An antibody Fv against a bacterial helix-turn-helix transcriptional regulator

Our starting design was an antibody Fv that sat against a bacterial helix-turn-helix transcriptional regulator mostly through its heavy-chain loops. All structures here were modeled, and all effects on binding are computed estimates, untested by experiment.

The target sequence: MKLAEYLKKHNLTHEEFAEKIQVSRPLVTRLLNKTRNPSAHLMKLIEDVTDGEVTMQDLFNPDSPSRLKSKQKKKTEKP

The starting Fv: VH: EVQLVESGGGVVQPGGSLRLSCVASGFTYSKPEMNWVRQAPGKGLEWVAFVGSSGNKKYYAESVRGRFTISRDDSKNTVFLQMDSLRPEDTAIYYCAKTELFVSNLIVSRVLLHWGQGTLVTVSS VL: QSALTQPASVSGSPGQSITISCTGTSSDIGSYKDLSWYRQHPGEAPKAIIFDVSRRLSGISNRFSGSKFGNTASLTISGLQAEDEADYYCAAARSKHIWLFGGGTKVTVL

Backbone model:
Amino acid sequence: MKLAEYLKKHNLTHEEFAEKIQVSRPLVTRLLNKTRNPSAHLMKLIEDVTDGEVTMQDLFNPDSPSRLKSKQKKKTEKP
Amino acid sequence: EVQLVESGGGVVQPGGSLRLSCVASGFTYSKPEMNWVRQAPGKGLEWVAFVGSSGNKKYYAESVRGRFTISRDDSKNTVFLQMDSLRPEDTAIYYCAKTELFVSNLIVSRVLLHWGQGTLVTVSS
Amino acid sequence: QSALTQPASVSGSPGQSITISCTGTSSDIGSYKDLSWYRQHPGEAPKAIIFDVSRRLSGISNRFSGSKFGNTASLTISGLQAEDEADYYCAAARSKHIWLFGGGTKVTVL
């Protein structure tokens, strides 16, 4: 499920979740506003802490094309 | 703060069944990772079972696999241990224990931080 | 289920230091950092005192310290006091969610 849904389901504030994962409250707000992908370590941490209810895929904005629908821009791609 | 209260212990004959309950309160999460840990009279601690916060992950000690079933009812903040085909060696105080996750430098550490008072199960003829 | 190996008992006089060992396999201790220690006073539930090998829980005296070398973890109690008389258990998470306890060590304060 999306992080916003998880927080609502568990009655968690941004501050309470930030304390649980030992990050700043503004970082949690940025995760919810998703203009950029979090680090792989942060995504893995959240997946672990939420017991898989929030997956790395739920946190990641897909900018990776499927292999069948690749945009063929691999020379210009950056992680 | 966090409080865990076990109930459902009692005296039962070999081959009998019991259902233990663990009611949880006082935490910011409605779906904690929960465990059963038992202690036979005069003996050490033995981990028995685990249920994950999603309810999808369940694990059992080899000594109880196939006879015990852990479950959760999140609407009641309750975890259950259904114990079937009970044997004299299942005689113990049964504790529920909550796994706590501590995070430092984006690394998770786990510990059985919160424990109930225990409920006594006696299996004898 | 395999238990972690602890001495059955350890004793010391008030003010002394004692050490409780906890030995397992590399898959029990060496590869996993989720090693924790629990104190149990008679008639009470266990209480977590140390997690992640060496980190004290809130409210636990700095007289308690934990370490690991190879497949052996150690709990050291310095400045031994009468209230330290209890049973002590190590535990390792063999996977994230599966726990293996040691057999327990009775600490006696002489």

Binder residues carry H: for the heavy chain or L: for the light chain, and target residues have no prefix. Numbering runs sequentially along each chain.

In CDR-H3, H:L101 rested on V49, H:L106 on L45, and H:V103 on I21, Q22 and L45, a mostly helical, hydrophobic surface. Beside it, D48 touched H:V108 and formed salt bridges with H:R110 and L:K96. CDR-H2 faced an acidic loop, with H:S54 against E53 and H:K57 paired with D51. In CDR-H1, H:Y29 lay on L12 and K20, while H:K31 and H:E33 sat near like charges, K9 and D51 respectively.

The first trial, H:K31V + H:S53D, scored below the starting design. The lysine had leaned on H10, and the serine had grazed T50, D51 and E53. The variant could not be placed reliably. An aspartate beside two target acids may have been repelled, but the two substitutions were not separated.

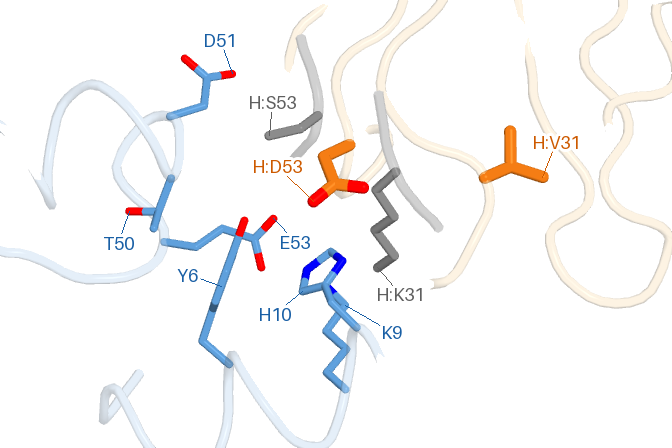
H:K31V + H:S53D near K9, H10, D51 and E53, with old side chains in gray, new ones in orange and target residues in blue. These views use one predicted model apiece and draw its polar contacts as dashes; a bond that most other predictions lack is treated as absent in the text.

Next, H:R110N was predicted to be harmful. The arginine had formed a salt bridge with D48. The new pose was uncertain, but asparagine is shorter and neutral and cannot supply that charge pairing.

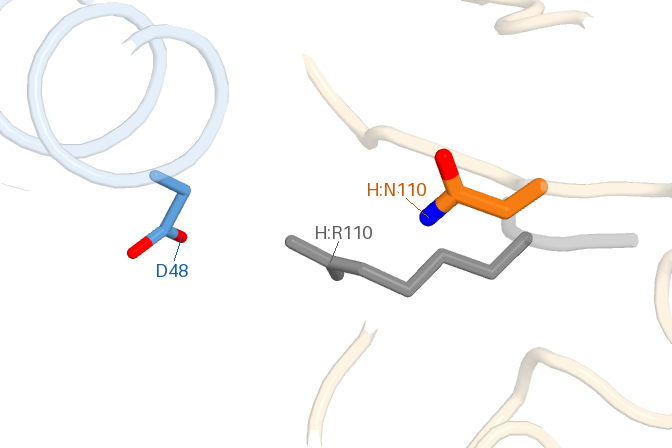
H:R110N beside target D48.

H:R110L, at the same position, also underperformed in silico, again without a dependable pose. With both a polar and a hydrophobic replacement falling short, the likely common cause was the missing positive charge at D48.

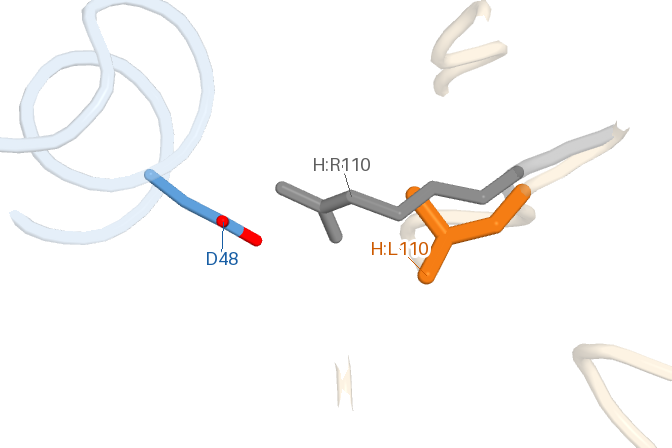
H:R110L laid onto the earlier pose, beside D48.

The fourth trial, H:V103T + H:L106V, gave a predicted loss. Both CDR-H3 residues had pressed on L45, and where their replacements sat was unclear. Adding a hydroxyl at one position and shortening the other plausibly covered the hydrophobic patch less well.

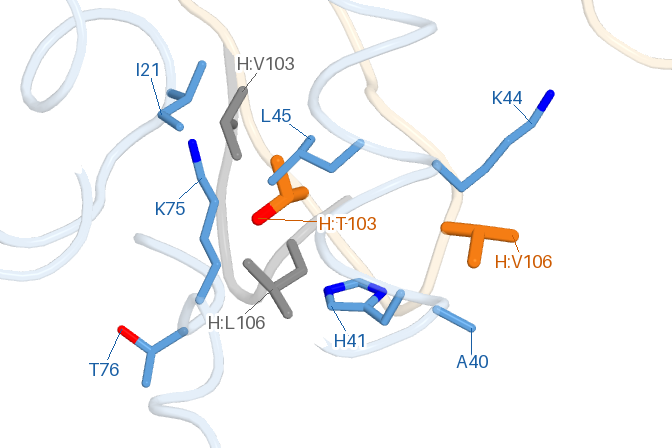
H:V103T + H:L106V with I21, H41, K44 and L45.

H:Y29A was predicted to be harmless, scoring about level with the start. The tyrosine's contacts with L12 and K20 disappeared, and alanine only brushed H10, so the ring apparently contributed little on balance. The substitution was not kept.

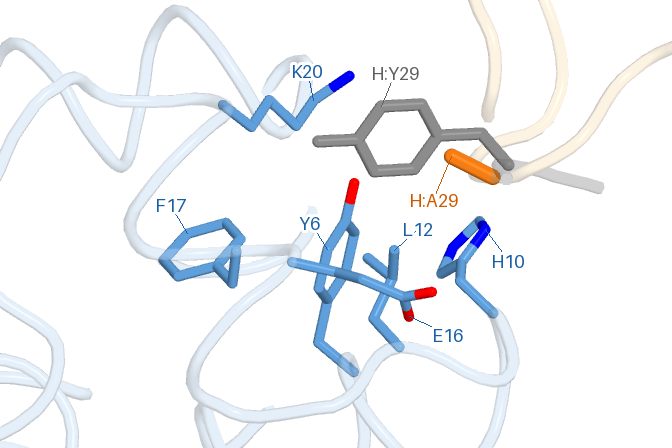
H:Y29A with H10, L12 and K20.

In CDR-L3, L:A93L outperformed the start in silico and became the current lead. Neither residue held a lasting contact with the target, yet the heavy-chain interface changed. H:S54 gained packing and a hydrogen bond with D51, H:K57 lost its salt bridge there, and the acidic H:E33 now lay near D48 instead of D51. The larger side chain may have acted indirectly, by adjusting how the loops sat.

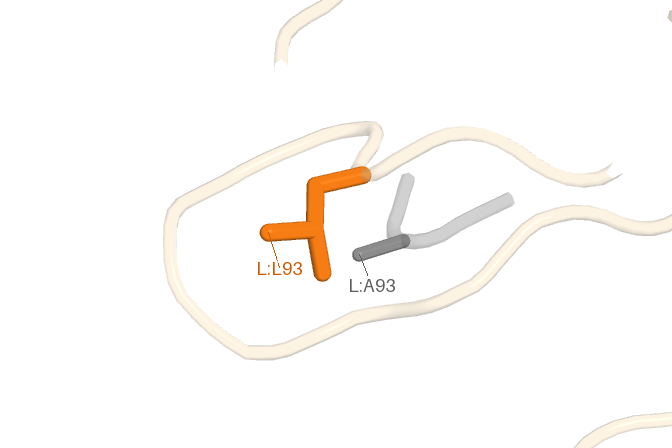
L:A93L, with no target residue close enough to be drawn.

On that background, H:K31L + H:S104R brought a predicted gain, and both were carried forward. The lysine had touched H10 while lying near the positive K9, whereas leucine only skimmed H10. Position H:104 in CDR-H3 made no persistent contact before or after, and H:K57 stopped resting on D51. Relief of charge repulsion is a reasonable explanation, although the arginine may also have contributed.

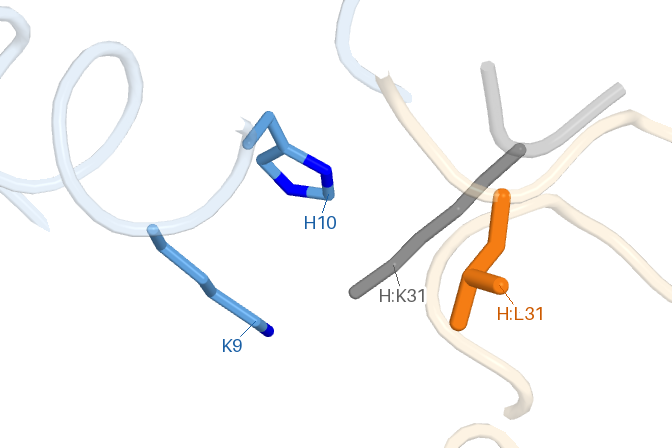
H:K31L beside K9 and H10.

The eighth trial, H:F102I + H:I107E, was predicted to be tolerated, with no real change, so the current lead stayed. Neither original residue had engaged the target consistently. Afterward, isoleucine still did not, and glutamate just reached H41. These CDR-H3 positions seemed peripheral to the interface.

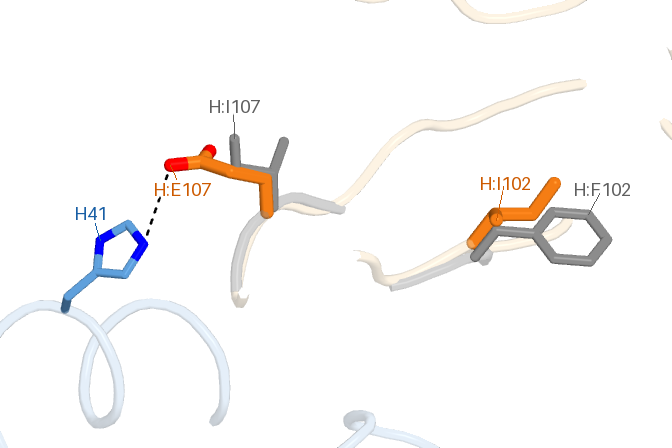
H:F102I + H:I107E with target H41.

H:S53T scored below the current lead. The serine's backbone hydrogen bond with D51 gave way to a threonine hydrogen bond with E53. Meanwhile H:S54 lost its packing and hydrogen bonds with D51, and H:E33 came near that acid again. One added methyl group appeared sufficient to disturb the fit of CDR-H2.

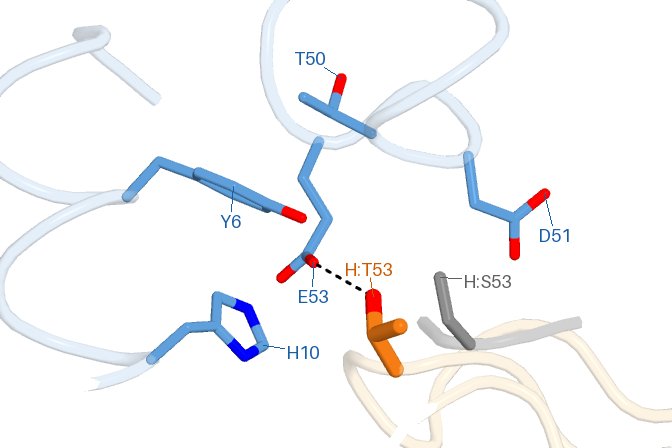
H:S53T with T50, D51 and E53.

Back in CDR-H3, H:V108L underperformed in silico. Valine had only grazed L45, D48 and V49, while leucine settled against D48 and V49. Hydrogen bonds also appeared from H:R110 to the D48 backbone and from H:S53 to E53. However, H:S54 again let go of D51 and H:E33 approached it, which may have outweighed the closer local packing.

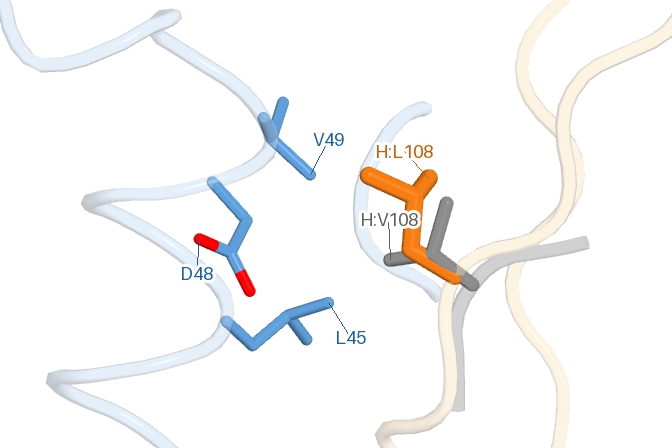
H:V108L with L45, D48 and V49.

The eleventh trial, H:P32A + H:V108L, was predicted to be advantageous, and the pair joined the current lead. Leucine again lay on D48 and V49, but this time H:S54 kept its hold on D51. H:L31 gained contact with L12 and H:L106 with L42, while L:K96 lost its packing against D48. Comparison with the previous trial shows that H:P32A made the difference when the leucine was present, although neither proline nor alanine steadily touched the target. Removing the rigid proline perhaps let CDR-H1 adjust so that the larger residue could be accommodated.

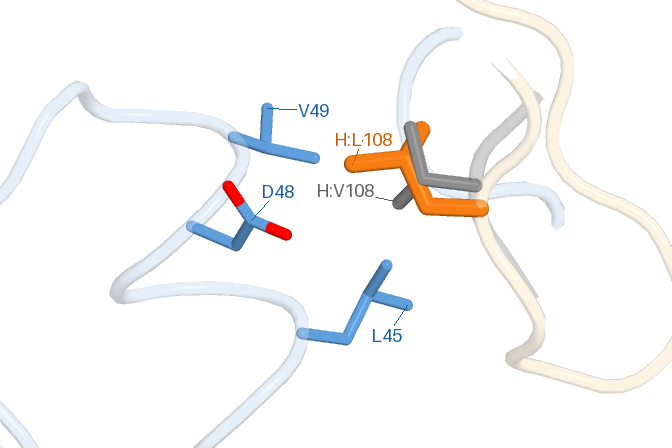
H:V108L in the paired variant, with L45, D48 and V49.

H:L31K + H:S53R produced a large predicted loss. The leucine had covered H10 and L12, and the serine had made a backbone hydrogen bond with D51. No trustworthy pose emerged, so we can only suspect renewed repulsion near K9, crowding by arginine at the acidic loop, or both.

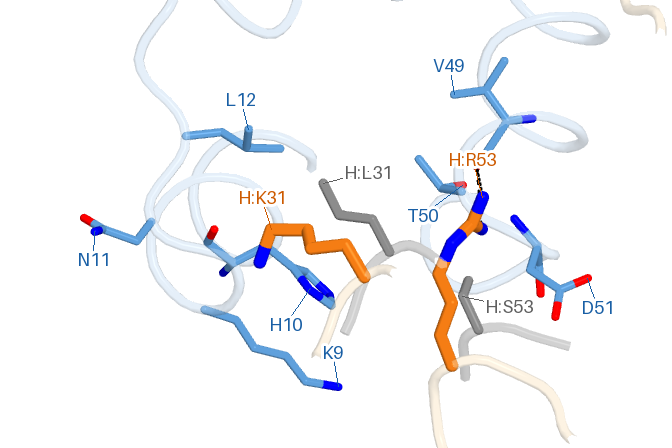
H:L31K + H:S53R with K9, H10, L12 and D51.

Restoring two original residues, H:L31K + H:L108V, was predicted to be harmful. Lysine kept H10 but lost L12, valine made only glancing contact with L45, D48 and V49, and H:E33 came close to D48. Thinner packing at both sites probably mattered, though their shares could not be told apart.

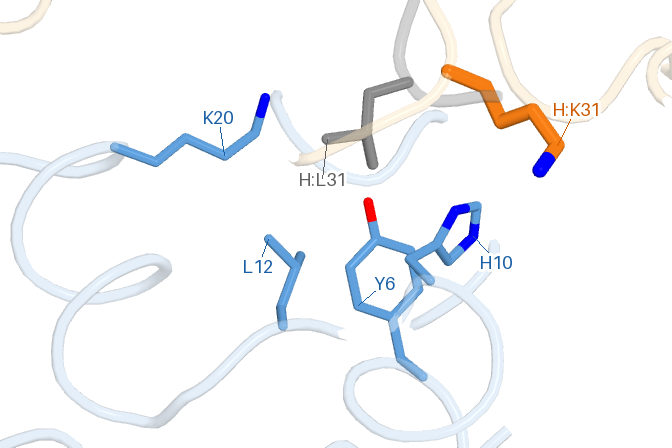
H:L31K with Y6, H10, L12 and K20.

In CDR-H2, H:S53G + H:S54R scored far below the current lead. Both serines had hydrogen-bonded with D51, and H:S54 had also nestled against D51 and E53. The variant's placement was unresolved. Arginine might seem suited to an acidic loop, but its bulk may not have fitted, and glycine may have loosened the backbone.

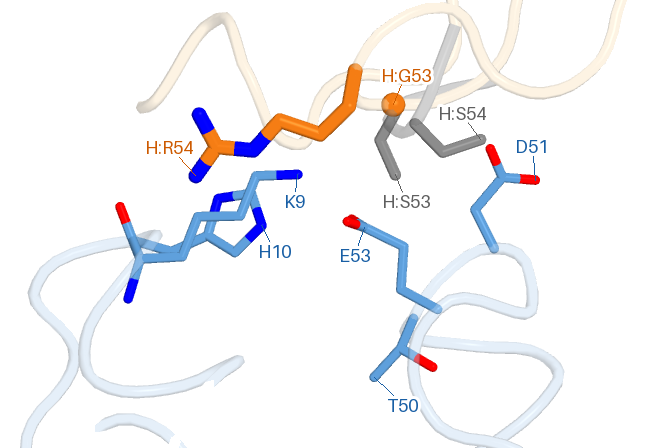
H:S53G + H:S54R laid onto the earlier pose, with H10, D51 and E53.

H:S30H + H:S54G was predicted to be severely damaging. H:S30 had hydrogen-bonded to H10, and H:S54 to D51. Now the Fv shifted, leaving histidine lightly touching N11, L12 and E16, and glycine brushing H10. New hydrogen bonds formed with K20 and Q22, but H:L31 lost its packing on H10, H:S53 its bond with D51, and H:L101 its packing on V49. One or both serines presumably helped to fix the earlier orientation.

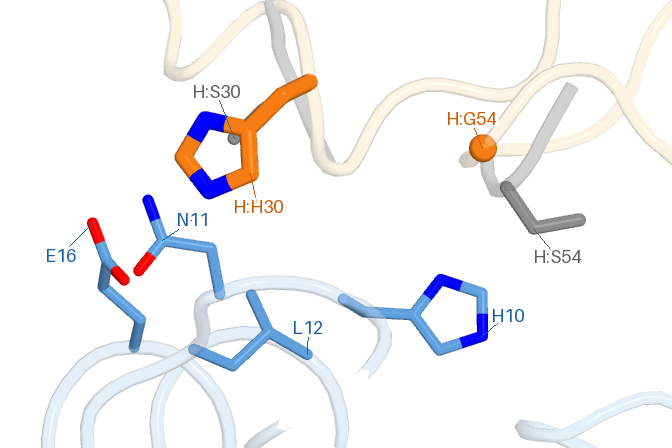
H:S30H + H:S54G with H10, N11, L12 and E16, the old binder laid onto the new pose.

H:G52R + H:L108N underperformed by a wide margin in silico. The CDR-H2 glycine had lain just within reach of D51, and the leucine had rested on D48 and V49. The model gave no clear placement for the variant. Arginine may have lacked room, and polar asparagine would be a poor partner for V49.

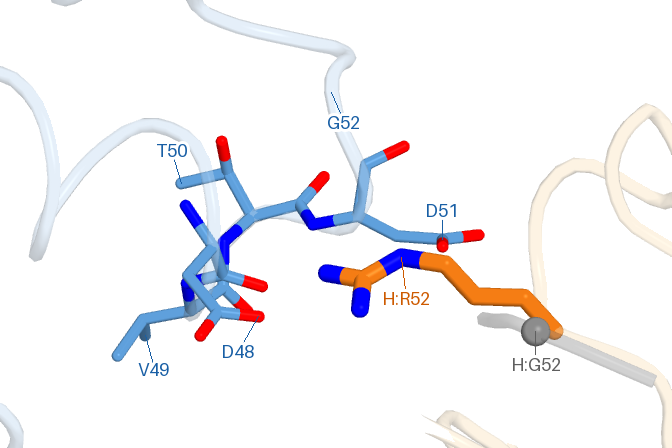
H:G52R laid onto the earlier pose, with D48, V49, T50 and D51.

The best design was therefore the one from the eleventh trial, carrying H:K31L + H:P32A + H:S104R + H:V108L + L:A93L. It scored far above the start, and its interface was predicted with moderate confidence.

The final Fv: VH: EVQLVESGGGVVQPGGSLRLSCVASGFTYSLAEMNWVRQAPGKGLEWVAFVGSSGNKKYYAESVRGRFTISRDDSKNTVFLQMDSLRPEDTAIYYCAKTELFVRNLILSRVLLHWGQGTLVTVSS VL: QSALTQPASVSGSPGQSITISCTGTSSDIGSYKDLSWYRQHPGEAPKAIIFDVSRRLSGISNRFSGSKFGNTASLTISGLQAEDEADYYCAALRSKHIWLFGGGTKVTVL

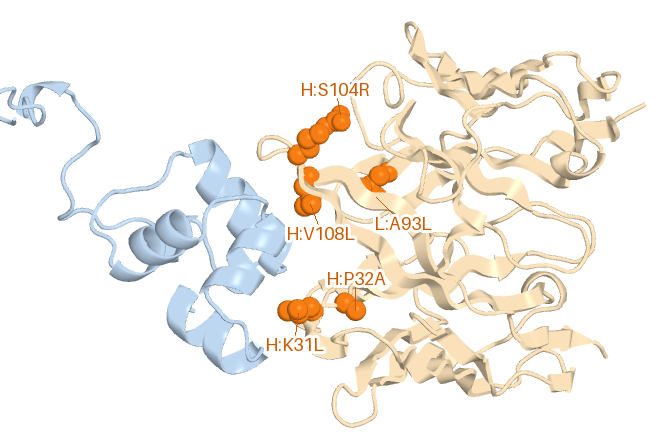
The whole final complex, with the target in pale blue, the binder in pale orange and side chains that differ from the start as orange spheres.

So what does this target want from a binder? On the patch formed by I21, L42, L45 and V49, the predictions favor aliphatic side chains, here H:L101, H:V103, H:L106 and H:L108, with H:R110 alongside to pair with D48. Leucine at H:108 was favored only together with alanine at H:32. At the acidic loop they favor small hydrogen-bonding residues, H:S53 and H:S54, fitted closely to D51. Around H10 and L12, the preferred design offered serine at H:30 and an uncharged leucine at H:31. Leucine at L:93 was predicted to help without a steady target contact of its own.

The predictions argue against removing the charge at H:110 or enlarging H:53, even to threonine. From paired substitutions, and so less certainly, they also discourage arginine at H:52 or H:54, glycine in place of the CDR-H2 serines, lysine at H:31, and smaller or more polar residues over the hydrophobic patch. Even a substitution that added contacts scored lower when it cost H:S54 its hold on D51.